The starting design was a 93-residue minibinder that lay along the N-terminal stretch of its target, a cupin type-2 domain-containing protein from Verrucomicrobiota.

Target sequence: MKSLTGLAGFIAVLPMLSAQTPNPSTPPAAKLTSAVYEWDKMEPKPIPNGMRRALFDGPTTTLDQLHCHITTLNPGERSGEPRKHLQEEVIIIKDGTVEVNYDGHTQSAGAGSVIFFAAGATTFLRNPGKEPATYTVIYYYTPLTPKK

Starting binder sequence: SNLIEYYVIFILTEDGLTISVEDPPGLLSEEQKEFIADAVEEAMDEFYENNFGISLGDDASFEELYKMMEDIFSGENVEDFREHADQVIRRNQ

Co-folded model of the target and the binder:
Amino acid sequence: MKSLTGLAGFIAVLPMLSAQTPNPSTPPAAKLTSAVYEWDKMEPKPIPNGMRRALFDGPTTTLDQLHCHITTLNPGERSGEPRKHLQEEVIIIKDGTVEVNYDGHTQSAGAGSVIFFAAGATTFLRNPGKEPATYTVIYYYTPLTPKK
Amino acid sequence: SNLIEYYVIFILTEDGLTISVEDPPGLLSEEQKEFIADAVEEAMDEFYENNFGISLGDDASFEELYKMMEDIFSGENVEDFREHADQVIRRNQ
Repeated sequence: MKSLTGLAGFIAVLPMLSAQTPNPSTPPAAKLTSAVYEWDKMEPKPIPNGMRRALFDGPTTTLDQLHCHITTLNPGERSGEPRKHLQEEVIIIKDGTVEVNYDGHTQSAGAGSVIFFAAGATTFLRNPGKEPATYTVIYYYTPLTPKK
Repeated sequence: SNLIEYYVIFILTEDGLTISVEDPPGLLSEEQKEFIADAVEEAMDEFYENNFGISLGDDASFEELYKMMEDIFSGENVEDFREHADQVIRRNQ
């Protein structure tokens, strides 16, 4: 298919509304500190393909960002479309079994399994079973993480 | 409630993609505009990876960037992208 625009560019305008001025001069988010996050105190929230428990997200002494949440993926659902990600990611299976898809490979991961996704991998998970699958998602950014 | 309205402008030419912020009332500093533009660029990459399974590198061609712009700003995707951009802005504050 030939481009219809040839030498023409593309312009888009995205209106934004905010309850407060976005401000990089606001003190940065407090660095994460040592803590225990108790399962029974987490508040699960529904998402289209299951449930999500947000745990923490912020800078550390050595990381620009450390993110952690827990997903419960409904039977038959996927975590999303295949996704290439620039940051490294670790997934730990708590309950159930998932199909792990990465760079054209497929592997099964049951409870207790640990998954590592290297920077640049194209990945997604699928719950092929009849029961919910629950797993912890950890990802992080460093100064060495590839930039967009 | 007091809401701040501003606009994020995406301009793609053969020289690359430029993201800028327009604030007609003049309520945002240049530093704040740069912060927003950087966060929105991050959100664009994440959104495209999450919803289309594609990550573009720094050497993306004009054609690849054009396709990304079409995909994100088409019909139903633009509102979902706006929500994600807002999330990334808040997350980086």

The binder's first strand paired with target residues F10 to S18 through backbone hydrogen bonds. Side chains from its second and third helices covered target F10, A12 and L14, while its first helix touched target P22 and formed a salt bridge from binder E49 to target R83. All structures and outcomes here were computational predictions, not laboratory measurements. Each round was compared with the parent, the best design up to that point.

Round 1 changed E to F at position 41, in the binder's first helix, where the glutamate only grazed target K148. The calculation registered no real difference, and the parent was kept. The phenylalanine found no stable partner. The binder shifted, trading the E49 salt bridge for contacts from its N51 and F52 to target R83, changes that may have offset each other.

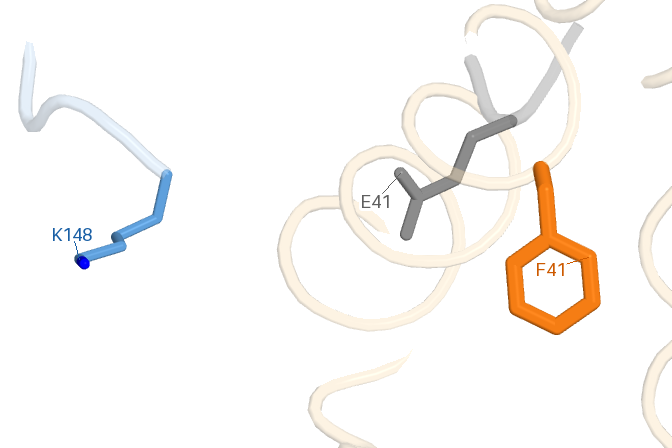
E to F at position 41 beside target K148, with the old side chain gray, the new one orange and target residues blue. Here and below, any dashes link polar atoms that lie close in one sampled model; the description keeps to bonds found in a majority of the models.

Round 2 introduced Q to L at position 87, a third-helix site with no lasting target contact. The mutation was predicted to be helpful, and the variant became the parent. Leucine packed against target G58, P59 and Q65, and the backbone of binder R91 gained a hydrogen bond to target K147. A nonpolar side chain probably suited this patch because it could be buried without leaving polar groups unpaired.

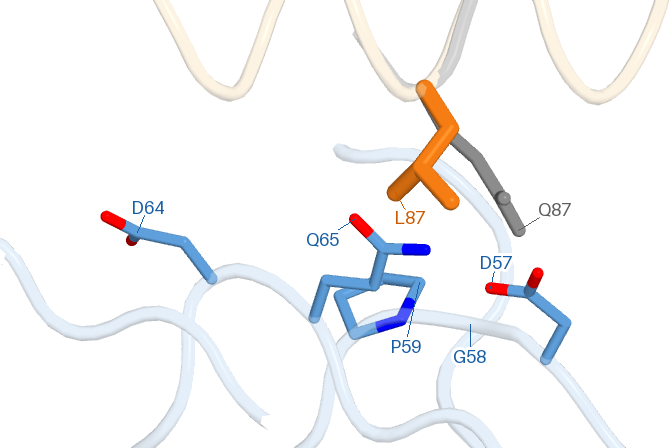
Q to L at position 87 with target G58, P59 and Q65, the parent laid onto the variant's pose.

In round 3, the mutation was A to Q at position 85, where the alanine in the same helix lightly brushed target M16. It was predicted to be harmless but no improvement, and was not retained. The longer glutamine did rest against M16, but that contact apparently added little.

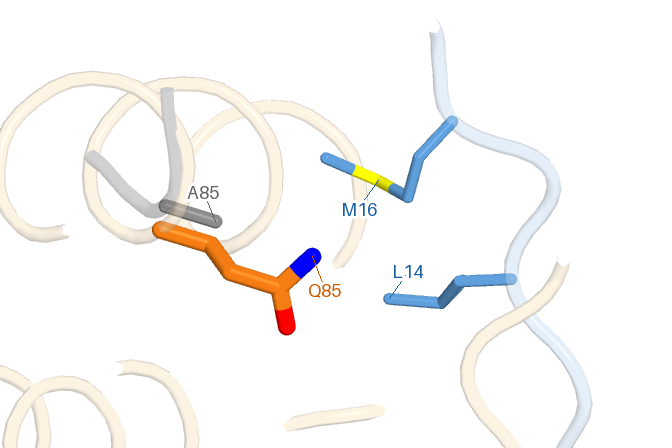
A to Q at position 85, with target L14 and M16.

Round 4 made the change S to R at position 55, a binder loop residue at the fringe of target R83. The result was a predicted gain, and this variant became the parent. Arginine lay against target G80 and R83 and hydrogen-bonded to the backbone of target E81 and T123, while the backbone of binder L56 bonded to R83. Its reach and its hydrogen-bond donors seemed to outweigh the nearby positive charge of R83.

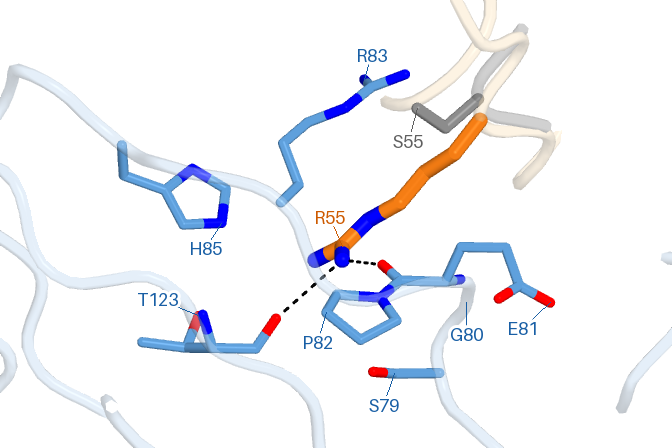
S to R at position 55, with target G80, E81, R83 and T123.

Round 5 tested R to L at position 91 in the third helix. This arginine packed against target D64, Q65 and Y141 and hydrogen-bonded to Q65. The calculation strongly disfavored the mutation, and it was dropped. Leucine made no stable contact, and the binder moved, losing the bonds from its E49 to target R52 and R83. A shorter, nonpolar side chain presumably could not hold this polar site.

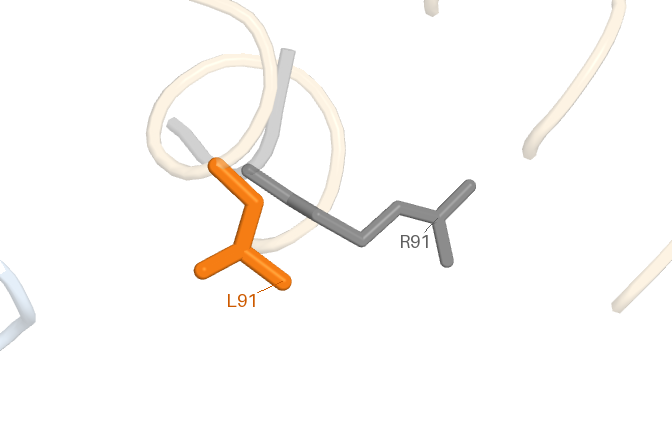
R to L at position 91, the parent laid onto the variant's pose, with no target residue near enough to draw.

Round 6 replaced the same arginine, with its contacts to target D64, Q65 and Y141, by way of R to K at position 91. This variant was inferior by the score and was set aside. Lysine also failed to engage the target, and the pose again shifted at the expense of the binder's E49 bonds. Positive charge alone thus appeared insufficient, suggesting a need for arginine's flat, hydrogen-bonding guanidinium group.

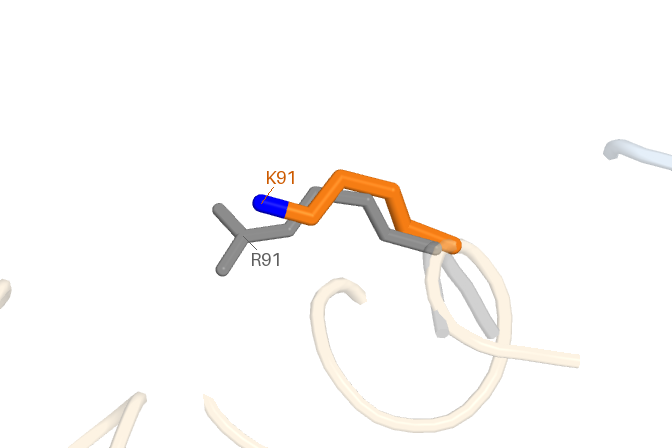
R to K at position 91, the parent laid onto the variant's pose, with no target residue in drawing range.

Round 7 changed N to Y at position 92, near the binder's C terminus, where asparagine made only glancing contact with target K147. A large predicted loss followed, and the parent stood. The variant could not be placed on the target with confidence, so no contacts were available to explain the result.

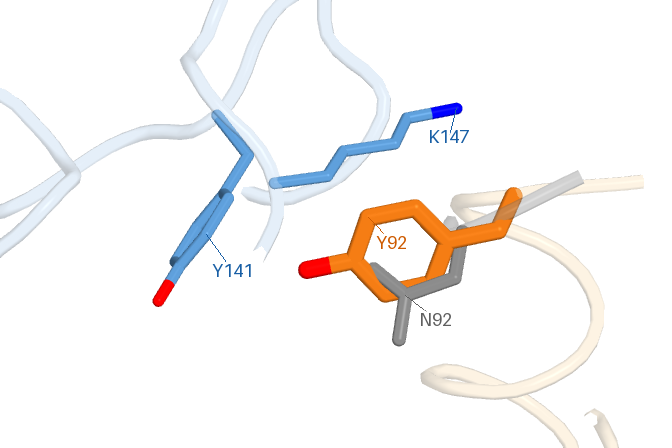
N to Y at position 92 with target Y141 and K147, the variant laid onto the parent's pose.

Round 8 introduced T in the first helix, as E to T at position 46, where the glutamate hydrogen-bonded to target Y141. The mutation was computed to be unfavorable and was not kept. Threonine had no steady partner, probably because it was too short to reach the tyrosine hydroxyl.

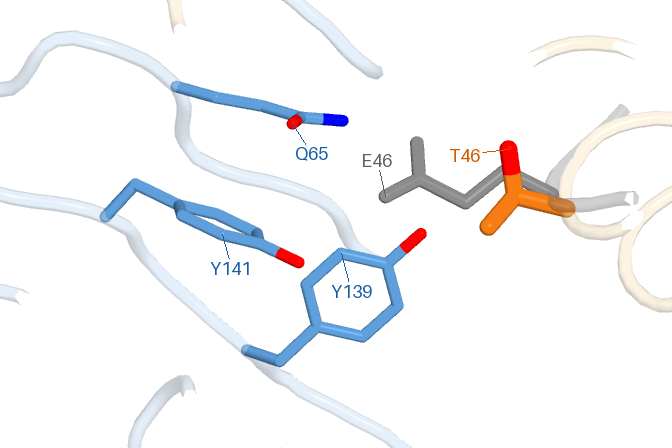
E to T at position 46, with target Q65, Y139 and Y141.

In round 9, the same partner of target Y141 was altered by E to P at position 46. This was predicted to be very harmful, leaving the parent in place. Proline likewise made no lasting contact, but the binder also shifted and lost its E49 bonds to target R52 and R83. Proline lacks a backbone amide hydrogen, so it may have distorted the helix as well as removing the bond to Y141.

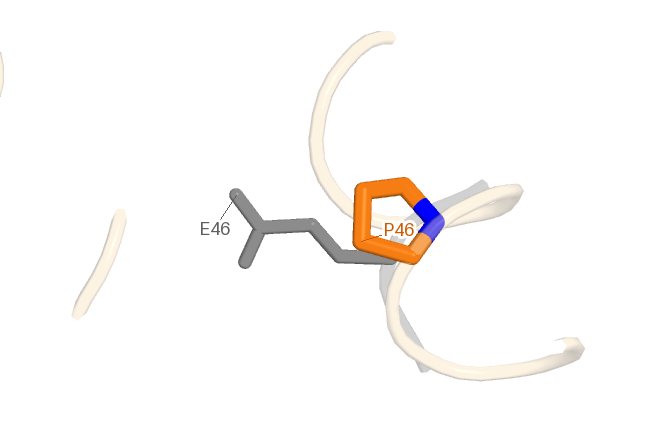
E to P at position 46, the parent laid onto the variant's pose, with no target residue close enough to show.

Round 10 made the mutation R to E at position 55, where arginine lay on target G80 and R83 and bonded to the backbone of target E81 and T123. The calculation disfavored it, and arginine stayed. In a shifted pose, glutamate formed a salt bridge with target K148 rather than R83, and binder E49 lost its own bridge to R83. A carboxylate cannot donate hydrogen bonds to backbone carbonyls, which likely mattered more than the relief of charge repulsion.

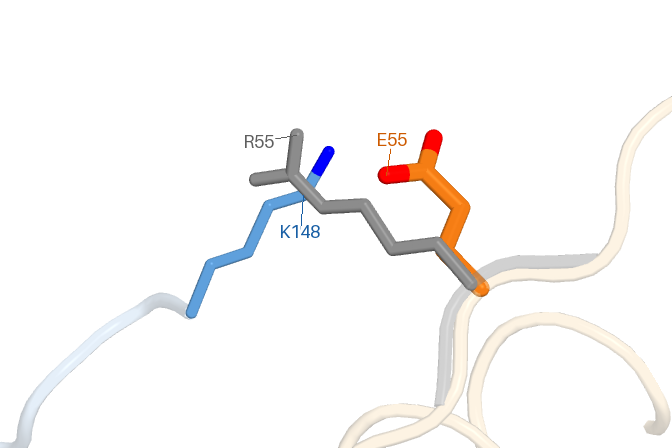
R to E at position 55 with target K148, the parent laid onto the variant's pose.

Round 11 combined F to W at position 10 with L to H at position 87. Binder F10, in the first strand, paired with the backbone of target A12 and packed on A12 and L14, while binder L87 touched target P59 and Q65. The pair was far inferior by the score, and neither was kept. Tryptophan preserved the strand contacts, but histidine lost its hold, and binder R91 no longer packed on Q65. This pointed toward position 87, although the two effects were not separated.

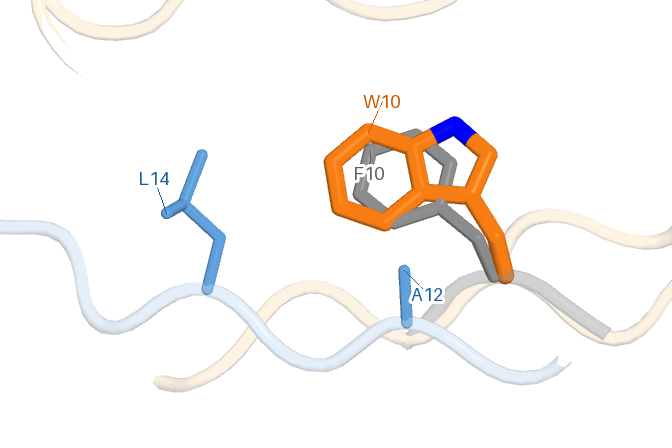
F to W at position 10 with target A12 and L14, the parent laid onto the variant's pose.

Round 12 paired E to W at position 41 with N to D at position 50, both in the first helix. Binder E41 had no stable contact. Binder N50 packed on target H67, hydrogen-bonded to target Y139 and bonded through its backbone to target R52. Together the mutations gave a large predicted gain, and both entered the parent. Tryptophan remained without a steady partner, while aspartate kept the asparagine's contacts and added packing on Y139, despite lying near the like-charged target D57. Binder D45 gained a salt bridge to target R83, and binder H84 a hydrogen bond to D57. The surrounding polar network may have tightened, but neither mutation could be credited alone.

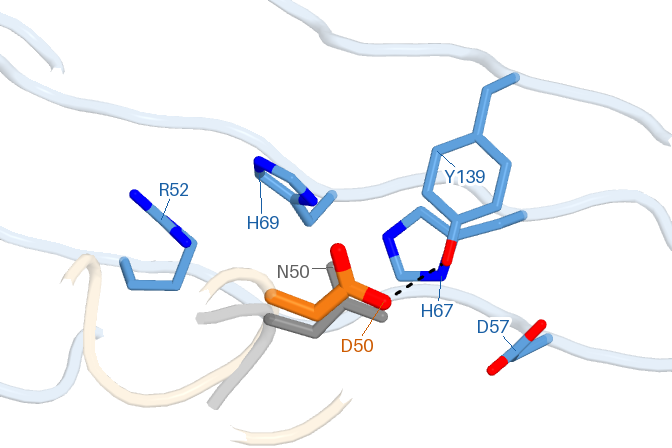
N to D at position 50, with target R52, D57, H67 and Y139.

Round 13 applied D to N at position 50 and L to Q at position 87, restoring both starting residues. The aspartate contacted target R52, H67 and Y139, and the leucine rested on target Q65. The combination was computed to be highly unfavorable and was discarded. Asparagine held the same contacts, but glutamine only skimmed target P59 and Q65, and binder H84 lost its bond to target D57. Weaker packing at position 87 was consistent with round 2, though the share due to position 50 remained unknown.

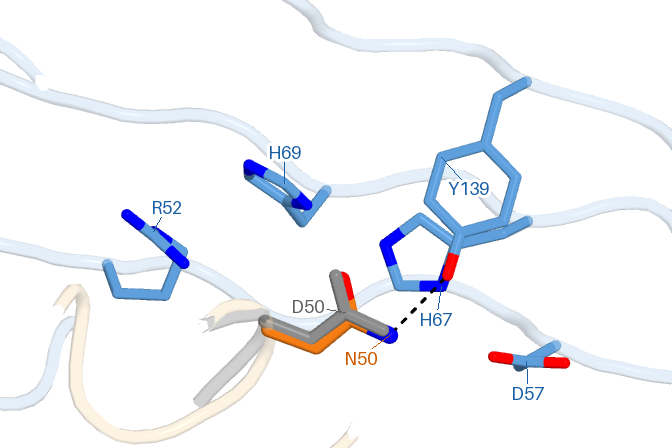
D to N at position 50, with target R52, D57, H67 and Y139.

Round 14 changed F to I at position 10, where the binder's ring lay against target A12 and L14. The score was essentially unmoved, so the parent was retained. Isoleucine kept the backbone bond to A12 but not the packing. Binder I11 gained contact with target I11, and binder L12 lost its packing on target F10. Strand pairing seemed to matter more here than the aromatic ring.

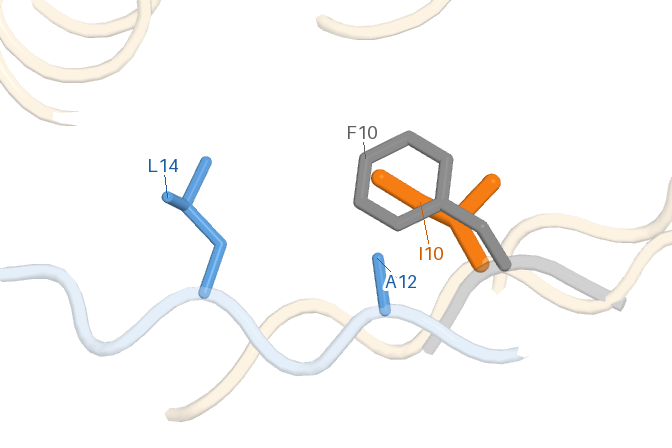
F to I at position 10, with target A12 and L14.

Round 15 joined N to D at position 51 with R to H at position 82. Binder N51, in the first helix, grazed target I47 and R52, and binder R82, in the third, packed on target L14. The pair was predicted to be harmful and was not adopted. The aspartate's backbone bonded to target K45, and histidine touched target L14 and M16 and bonded to the backbone of target P15. Binder F10 lost its packing on L14, and binder F62 gained contact with target A8. These mostly added contacts did not explain the loss.

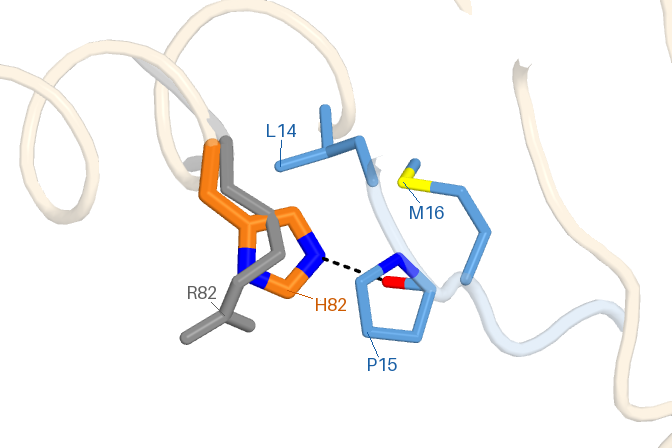
R to H at position 82, with target L14, P15 and M16.

The best design overall came from round 12 and carried W41, D50, R55 and L87. It was far superior to the starting design by the score, and its interface was predicted with confidence.

Final binder sequence: SNLIEYYVIFILTEDGLTISVEDPPGLLSEEQKEFIADAVWEAMDEFYEDNFGIRLGDDASFEELYKMMEDIFSGENVEDFREHADLVIRRNQ

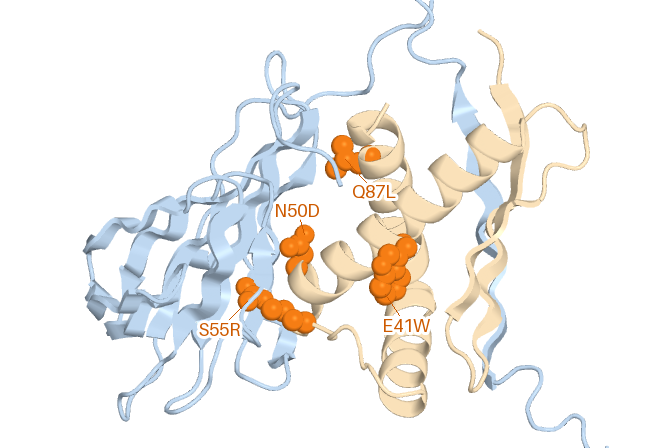
The final complex, with the target pale blue, the binder pale orange and the side chains that differ from the start as orange spheres.

The predictions favored a binder that paired a strand with the target's N-terminal stretch and covered target F10, A12 and L14 with largely hydrophobic side chains. Within that strand, binder position 10 accepted either phenylalanine or isoleucine. On the target's cupin body, they favored leucine at binder position 87 against target Q65, arginine at 55 to reach the backbone of target E81 and T123, and arginine at 91 against target D64, Q65 and Y141. The binder's first helix did best with acidic residues: E46 for target Y141, D45 and E49 for target R83, and D50 near target H67 and Y139, although D50 was only ever introduced together with W41.

The calculation argued against leucine or even lysine at binder position 91, glutamate at 55, threonine and especially proline at 46, and tyrosine at 92. Polar residues at 87 and the pairing of D51 with H82 also appeared best avoided. Added contacts alone did not ensure a predicted gain, and the designs that fared best kept the polar network around target R52, R83 and Y141 intact.